# Editing a nanobody against a Mug135-like domain

The target is a Mug135-like C-terminal domain-containing protein from Phlebopus sp. FC_14.

Target sequence: MLFQQQQDQRFINVEARLDNTEARLDNMEAMLDNVEARLVDVTEISYQAFNRGCGDGTRVRYKIIPFRMPDGALALPQQFGLPLLVDVDIIEDLTDEQLNSYLDHYHVGRAGNLLRQTKIARLKGFVGCARRRDVPA

Starting nanobody, numbered sequentially like the target: QVQLQESGGGLVEAGGSLRLSCLGSGLTFRIKFMGWFRQAPGKEREFVASITSKTGKTNYADSVKGRFTISRDNAKNTVYLQMSSLKPEDTAVYYCAGYGYFLRQVWGQGTQVTVSS

Computed backbone of the complex, before any changes:
């Protein structure tokens, strides 16, 4: 009787400690999600600023801005079969499907009937490419 | 050792179905989302489908939407890809991948899917 009550209490105590450990792990995961989200924000701003200094990207290539997936996970554009946007020529040569995919994954937004030229300008703006396609033919 | 192991590939006739499985074991970091990718001979690897670990939210490539379904069994630590209405252009090696924090990732060795006409 007394031995069984002591064993029952030990099981209850172990279960309580496991529950506390699980709660602490959940809290740590939430903190990691927040830290990663902030790093993505800082990386995006920093890479956009760097890219503004690269002109057309042909001499110093643009830095690749990662995608933010649902639940805050990061992914790279090449994992979605997309070419890396390392210069202005690649951006202008995207297929309509690739262009739409980039706008969607970067959350830049597009209306269904936007002109291709407008979509290109929005993507250039997001990447940090400040120069227009005003290069003389 | 192997952290992600694909299975379920094989030869199937057009219009047929296959179910791919991806078993995770010995993982060294928490996975935020799991995905399937494929690579046909002479082509670049392309995204097929993904599922987030926390909310179970799914995403699909346009080429497979409505034909493929990704799902997860947390008790078995397994992710599935149910492929239906298969076409010869679905022929590829299919890879399972897991993505963690800070761009950490792990890949399986791949399983061959061949769809005959």
């Amino acid at each position: 009787m007394l031995f069984q009550q002591q064993q029952d209490q030990r099981f209850i105590n172990v279960e309580a400690r496991l529950d506390n450990t699980e709660a602490r792990l959940d809290n740590m995961e939430a903190m990691l999600d927040n830290v990663e989200a902030r790093l993505v924000d800082v990386t995006e701003i920093s890479y956009q600023a760097f890219n503004r200094g690269c002109g057309d990207g042909t001499r110093v290539r643009y830095k690749i801005i990662p995608f933010r997936m649902p639940d805050g996970a990061l992914a790279l554009p090449q994992q979605f079969g997309l070419p890396l946007l390392v210069d202005v020529d690649i951006i202008e040569d995207l297929t309509d499907e690739q262009l739409n995919s980039y706008l969607d994954h970067y959350h830049v937004g597009r209306a269904g009937n936007l002109l291709r030229q407008t979509k290109i300008a929005r993507l250039k703006g997001f990447v940090g490419c400040a120069r227009r396609r005003d290069v003389p033919a | 050792q192997v952290q992600l192991q694909e299975s379920g590939g094989g030869l199937v006739e057009a219009g047929g179905s296959l179910r791919l499985s991806c078993l995770g074991s010995g993982l060294t970091f928490r996975i935020k989302f799991m995905g399937w990718f494929r690579q046909a001979p002479g082509k670049e690897r392309e995204f097929v489908a993904s599922i987030t670990s926390k909310t179970g939210k799914t995403n699909y490539a346009d080429s497979v939407k409505g034909r493929f379904t990704i799902s997860r069994d947390n008790a078995k630590n397994t992710v599935y890809l149910q492929m239906s209405s298969l076409k010869p252009e679905d022929t590829a090696v299919y890879y399972c991948a897991g993505y963690g924090y800070f761009l950490r990732q792990v890949w399986g060795q791949g399983t061959q899917v061949t769809v005959s006409s």

Nothing was measured in a lab: all structures and outcomes here are computed predictions.

## 1. Y99F

Predicted binding after Y99F was on par with that of the starting design. In CDR3, Tyr99 had packed against and hydrogen-bonded to the target's Gln79. Phenylalanine, lacking the hydroxyl, made no steady contact, while the binder's Gln105 picked up packing on Gln79. That hydrogen bond seemed dispensable, and the start remained the incumbent.

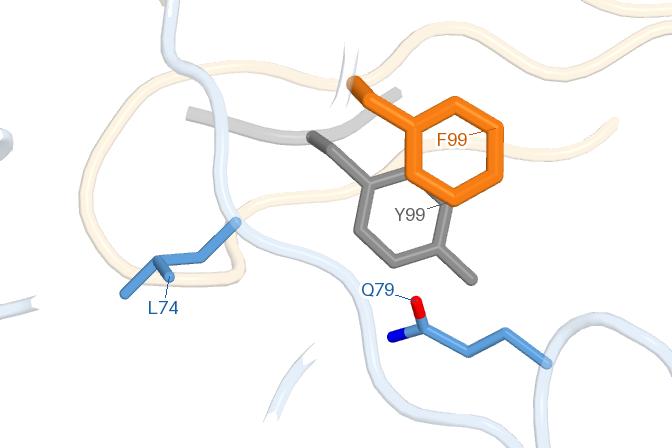
Y99F near Leu74 and Gln79, with the old side chain gray, the new one orange and target residues blue. Each close-up shows one of several predicted models, with close polar atoms joined by dashes; the description keeps to bonds found in a majority of the models.

## 2. K54Q+Y99R+L103P

Modelled binding by the K54Q+Y99R+L103P candidate trailed far behind the incumbent's. The swaps removed CDR2 Lys54, which had a salt bridge to the target's Asp33, along with Tyr99 and Leu103, which had packed on the target's Leu74 and Leu76. No reliable pose emerged, and the blame could not be divided.

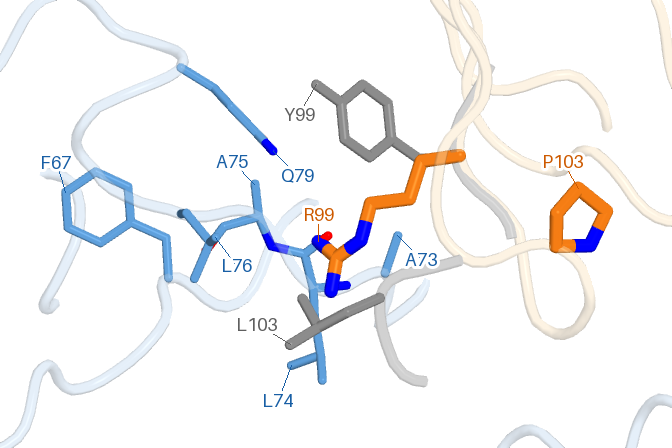
Y99R and L103P laid onto the earlier pose, near target Leu74, Leu76 and Gln79.

## 3. K32N+Y99N+L103D

With K32N+Y99N+L103D, expected binding went down sharply. Lys32 in CDR1 had formed salt bridges with the target's Asp33 and Glu36. Asparagine cannot supply that charge, and aspartate at 103 would be a poor partner for leucines. Either could have hurt, but the model could not place this binder with confidence.

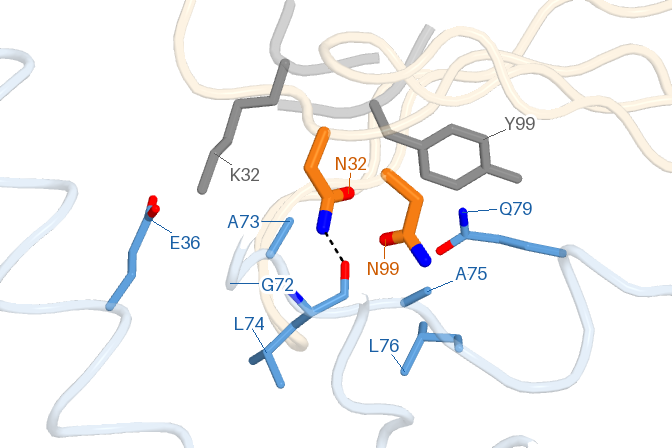
K32N and Y99N near target Glu36, Gly72, Ala73 and Gln79.

## 4. F33W

Binding after F33W was predicted to be better than the incumbent's. Phe33 in CDR1 had rested on the target's Met69 and Ala73. The larger tryptophan kept Met69 and reached Phe80, plausibly covering that hydrophobic patch better. Elsewhere, framework Asp62 gained a hydrogen bond to the target's Asn100, though Lys32 lost one to the target backbone and some like charges drew close. F33W was carried forward.

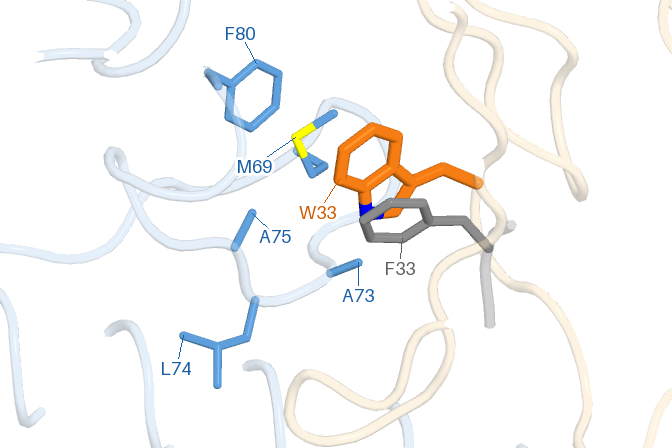
F33W beside target Met69, Ala73 and Phe80.

## 5. Y101W

Computed binding by the Y101W candidate resembled the incumbent's. Tyr101 in CDR3 had packed on Leu32 and Asp33 of a target helix, hydrogen-bonding to Asp33 and the Glu29 backbone. Tryptophan lost the backbone bond but spread onto Glu29 and Glu36. The broader contact brought no clear benefit, and tyrosine stayed.

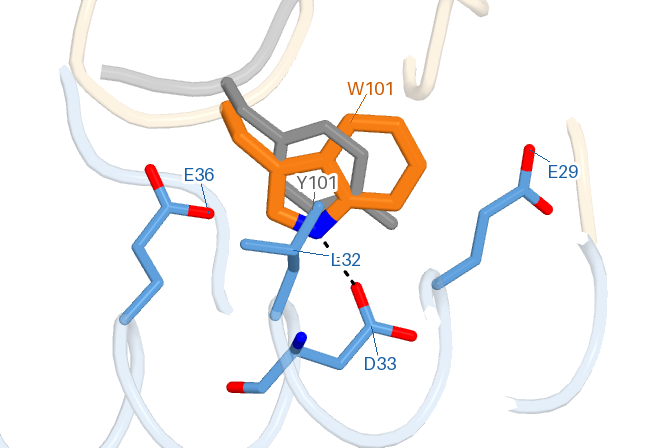
Y101W against target Glu29, Leu32, Asp33 and Glu36.

## 6. G100S

With G100S, predicted binding stayed put. Glycine at this CDR3 position only grazed the target's Glu36, and serine did the same. A small side chain apparently fitted without adding anything, so Gly100 remained.

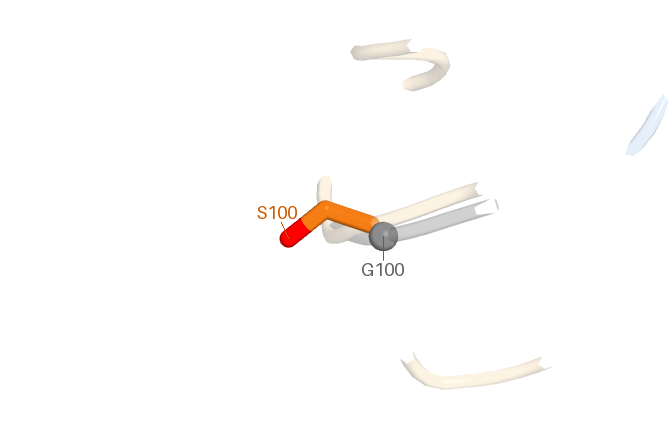
G100S, with no target residue close enough to be drawn.

## 7. S50W

Modelled binding after S50W was better than the incumbent's. Ser50 in CDR2 had made no lasting contact. Tryptophan packed on the target's Met69, Pro70, Phe80 and His105, and hydrogen-bonded to His105. Its broad ring, with an NH donor, probably filled space that serine had left empty beside Trp33. This became the incumbent.

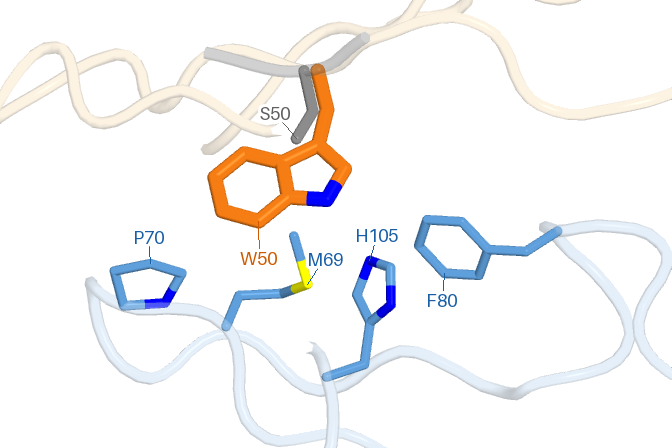
S50W among target Met69, Pro70, Phe80 and His105.

## 8. K32Y

Predicted binding by the K32Y candidate fell far short of the incumbent's. Lysine's salt bridges to the target's Asp33 and Glu36 vanished, and tyrosine found no steady partner. New packing by the binder's Trp33 and Phe37 did not compensate. This lone swap suggested that the acidic helix wants a flexible, positive side chain here.

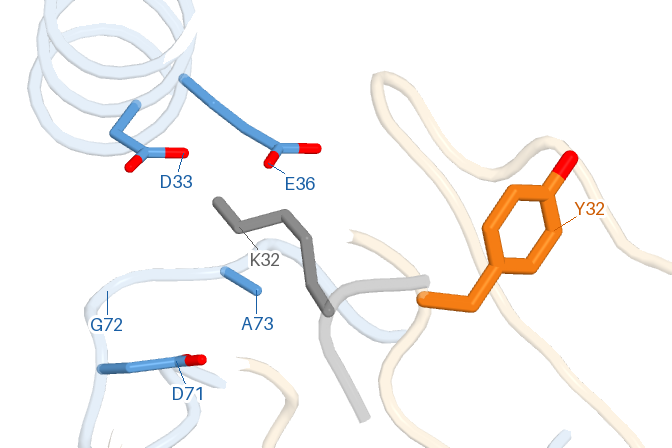
K32Y near target Asp33, Glu36 and Asp71.

## 9. T52G+Y99F+Y101R

With T52G+Y99F+Y101R, expected binding went up. Arg101 kept tyrosine's packing on the target's Leu32 and its bond to the Glu29 backbone, and formed salt bridges with Glu29 and Asp33. Gly52 in CDR2 gave up threonine's packing on the target's Pro70 and Asp71 and its hydrogen bond to Asp71, while Phe99 only brushed Gln79.

Nearby, the binder's Lys32 settled against Asp71, and its Arg30 gained a salt bridge to Asp33. Better charge pairing or a looser CDR2 might have helped, but no swap could be credited alone. All three were carried forward.

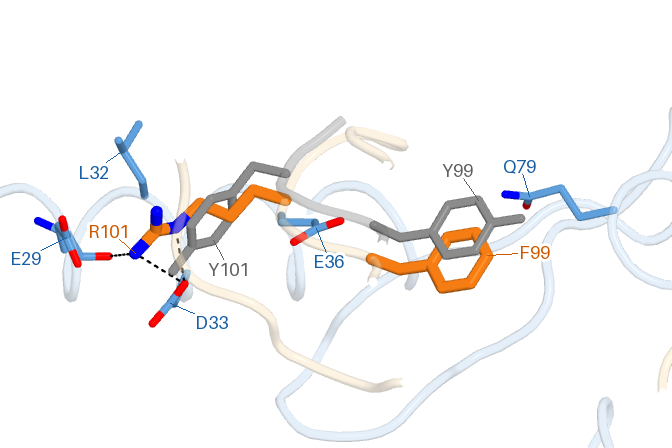
Y101R and Y99F with target Glu29, Leu32, Asp33 and Gln79.

## 10. W50S

Computed binding after W50S was far worse than the incumbent's. Restoring serine traded tryptophan's packing and its bond to the target's His105 for a faint touch on Met69. The binder's Arg30 and Lys32 also lost salt bridges, suggesting that Trp50 helped seat the whole interface.

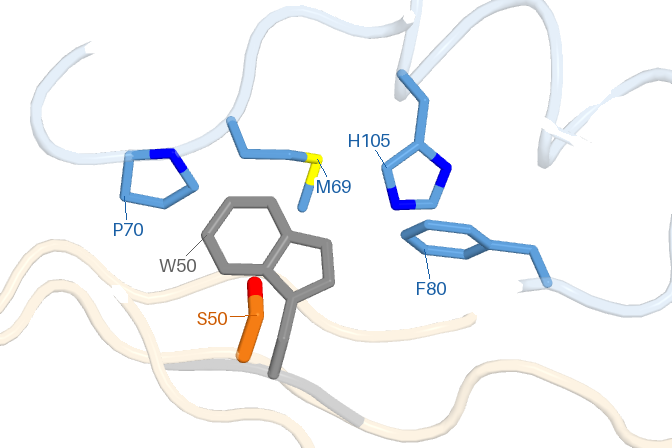
W50S beside target Met69, Pro70, Phe80 and His105.

## 11. W50R

Modelled binding by the W50R candidate lagged far behind the incumbent's. Arginine still reached the target's Met69 and Pro70 but missed Phe80 and His105, and the binder's Arg30 and Lys32 again lost salt bridges. Length was evidently not enough: this largely nonpolar patch seemed to prefer a broad, uncharged ring.

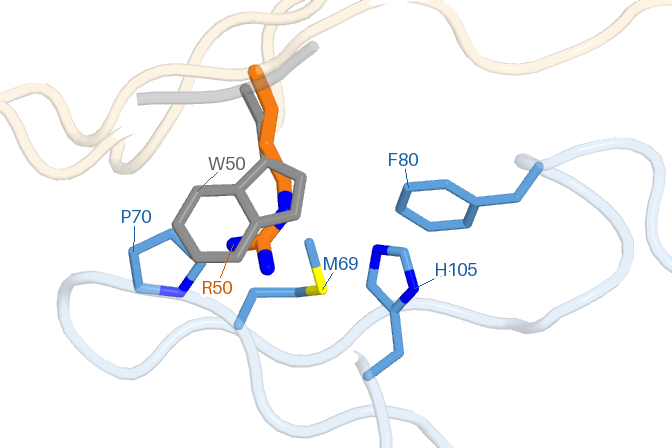
W50R facing target Met69, Pro70, Phe80 and His105.

## 12. R101F

With R101F, predicted binding held level. Phenylalanine gave up arginine's salt bridges but packed on the target's Glu29, Leu32 and Asp33. Covering this stretch of helix apparently served as well as pairing with its charges, which cautions against crediting the ninth candidate's gain to arginine's charge. Arg101 stayed.

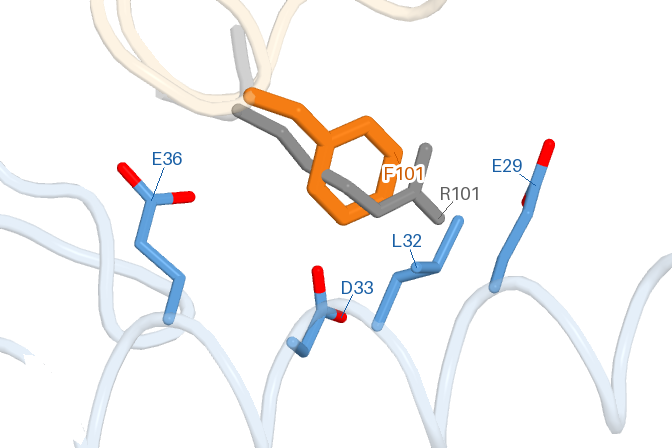
R101F against target Glu29, Leu32 and Asp33.

## 13. K54L+F99P+F102R

Expected binding after K54L+F99P+F102R was far worse than the incumbent's. Phe102 in CDR3 had packed on the target's Val35, Glu36 and Leu39, whereas arginine made no stable contact. Leu54 gained a hold on the target's Asp71, and Pro99 merely skimmed Ala73. Losing the aromatic packing was a plausible cause, though proline may also have distorted the loop.

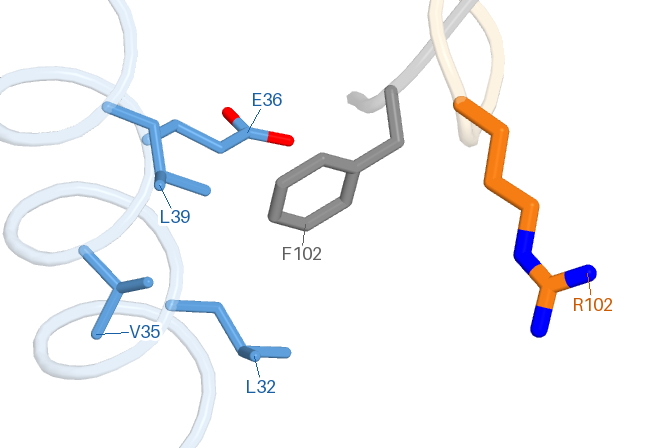
F102R near target Val35, Glu36 and Leu39.

## 14. K32Y+F99Q+G100Y

Predicted binding by the K32Y+F99Q+G100Y candidate trailed the incumbent's by a wide margin. In a shifted pose, Gln99 hydrogen-bonded to the target's Leu74 backbone and Tyr100 to Glu29. Tyr32 again lacked a partner, and the binder's Arg30 lost its salt bridges. K32Y had been costly alone, so it may have accounted for much of this drop.

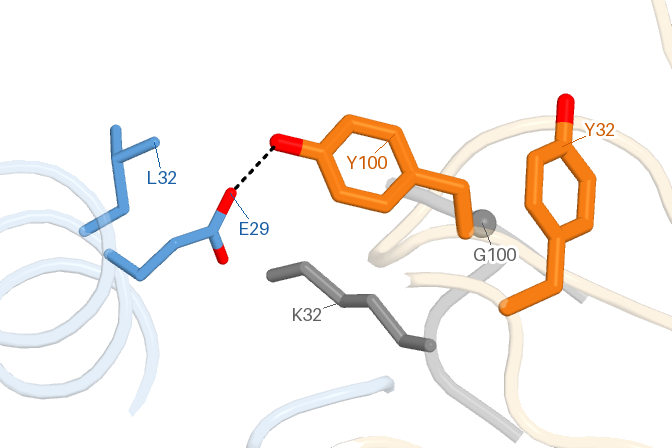
K32Y and G100Y near target Glu29 and Leu32, with the old binder laid onto the new pose.

## 15. R101K

With R101K, computed binding was essentially unchanged. Lysine preserved the salt bridges to the target's Glu29 and Asp33 and the packing on Leu32, as might be expected of another long, positive side chain. A few other contacts slipped without evident cost, and the incumbent stood.

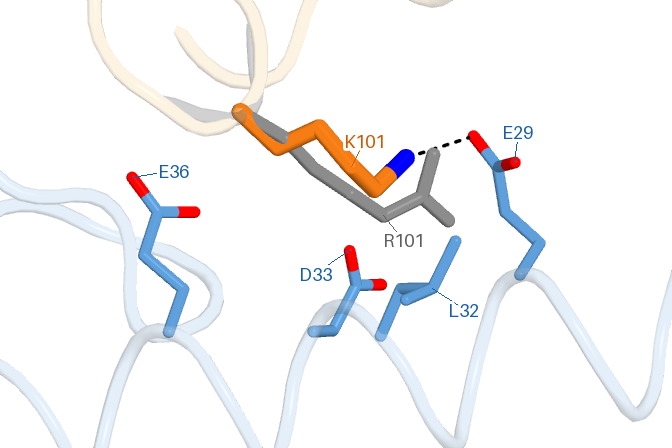
R101K beside target Glu29, Leu32 and Asp33.

## 16. F99Y+G100V+R101T

Modelled binding after F99Y+G100V+R101T was far below the incumbent's. Tyr99 gained contacts with the target's Glu36, Ala73 and Leu74, but Val100 made none that lasted. Thr101 hydrogen-bonded to Glu36 in place of arginine's hold on Glu29, Leu32 and Asp33. Threonine may have been too short, or branched valine may have strained a loop that suited glycine.

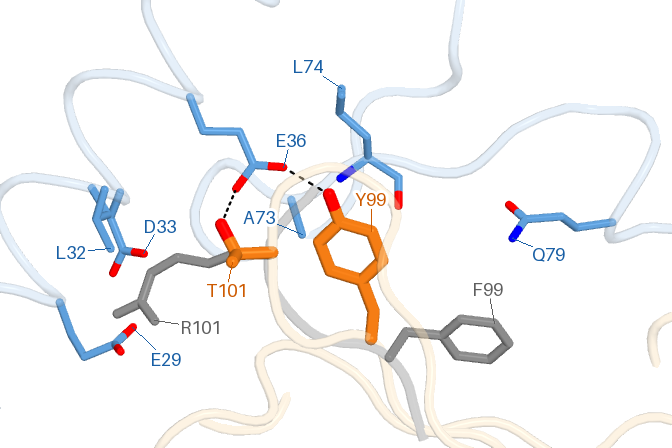
R101T and F99Y near target Glu29, Asp33, Glu36 and Leu74.

## 17. K54H

Predicted binding by the K54H candidate matched the incumbent's. Lys54 no longer had its original salt bridge and only grazed the target's Asp71, as did histidine. The position appeared peripheral by this stage, and lysine was retained.

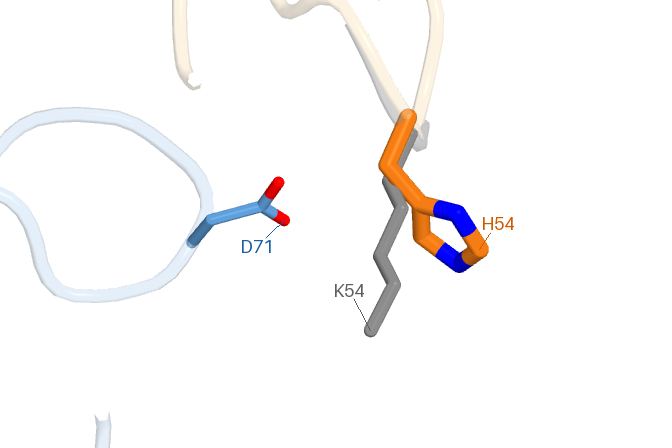
K54H near target Asp71.

## 18. N59E+F99L+G100E

With N59E+F99L+G100E, expected binding dropped steeply. In CDR2, Glu59 exchanged asparagine's hydrogen bond to the target's Asp104 for contacts with Phe80 and His105. Leu99 touched the target only lightly, Glu100 found no steady partner, and the binder's Arg30 and Lys32 lost salt bridges. Added negative charge near the target's Asp104 and Glu36 may have been repelled, though no swap was tested separately.

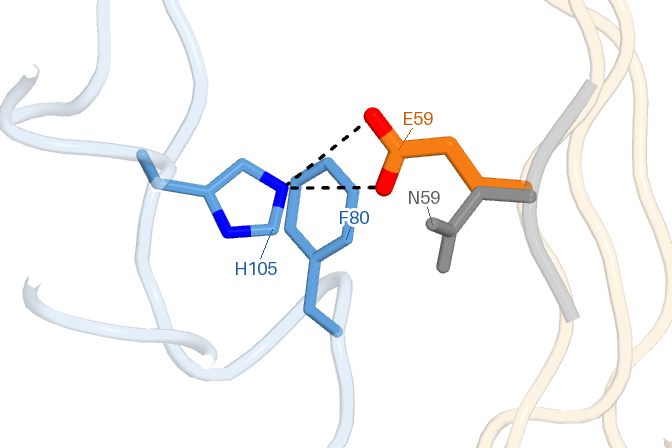
N59E near target Phe80 and His105, with the old binder laid onto the new pose.

## The final design and what this target wants

The best design was the ninth candidate, carrying F33W+S50W+T52G+Y99F+Y101R. It was predicted to bind far better than the start, with a confidently modelled interface.

Final sequence: QVQLQESGGGLVEAGGSLRLSCLGSGLTFRIKWMGWFRQAPGKEREFVAWIGSKTGKTNYADSVKGRFTISRDNAKNTVYLQMSSLKPEDTAVYYCAGFGRFLRQVWGQGTQVTVSS

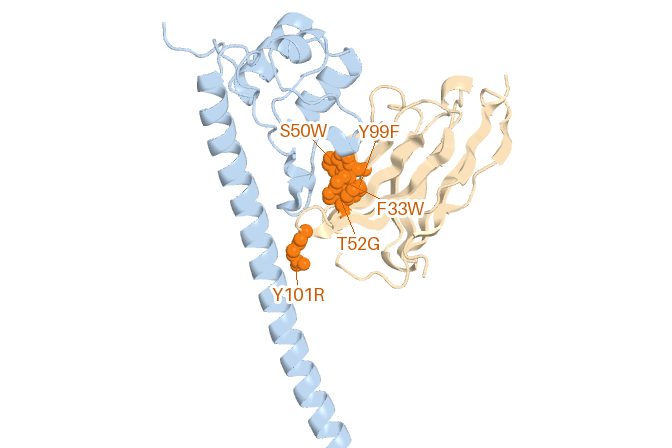
The final complex, with the target pale blue, the binder pale orange and side chains that differ from the start as orange spheres.

The predictions favored large aromatics on the target's Met69, Pro70 and Phe80 patch. Tryptophan helped independently at binder positions 33 and 50, with Trp50 also bonding to His105. They also favored positive charge against the acidic helix, most clearly Lys32 at the target's Asp33 and Glu36, with Arg30 alongside. Position 101 accepted long basic or aromatic side chains over the target's Leu32.

The binder's Phe102 and Leu103 covered further hydrophobic surface and look worth keeping, although they were only changed in combinations. Modest swaps at 54, 99 and 100 made little difference. The predictions argued most directly against serine or arginine at 50 and tyrosine at 32, and more tentatively against larger side chains at 100, a short one at 101, or new acids facing the target's own.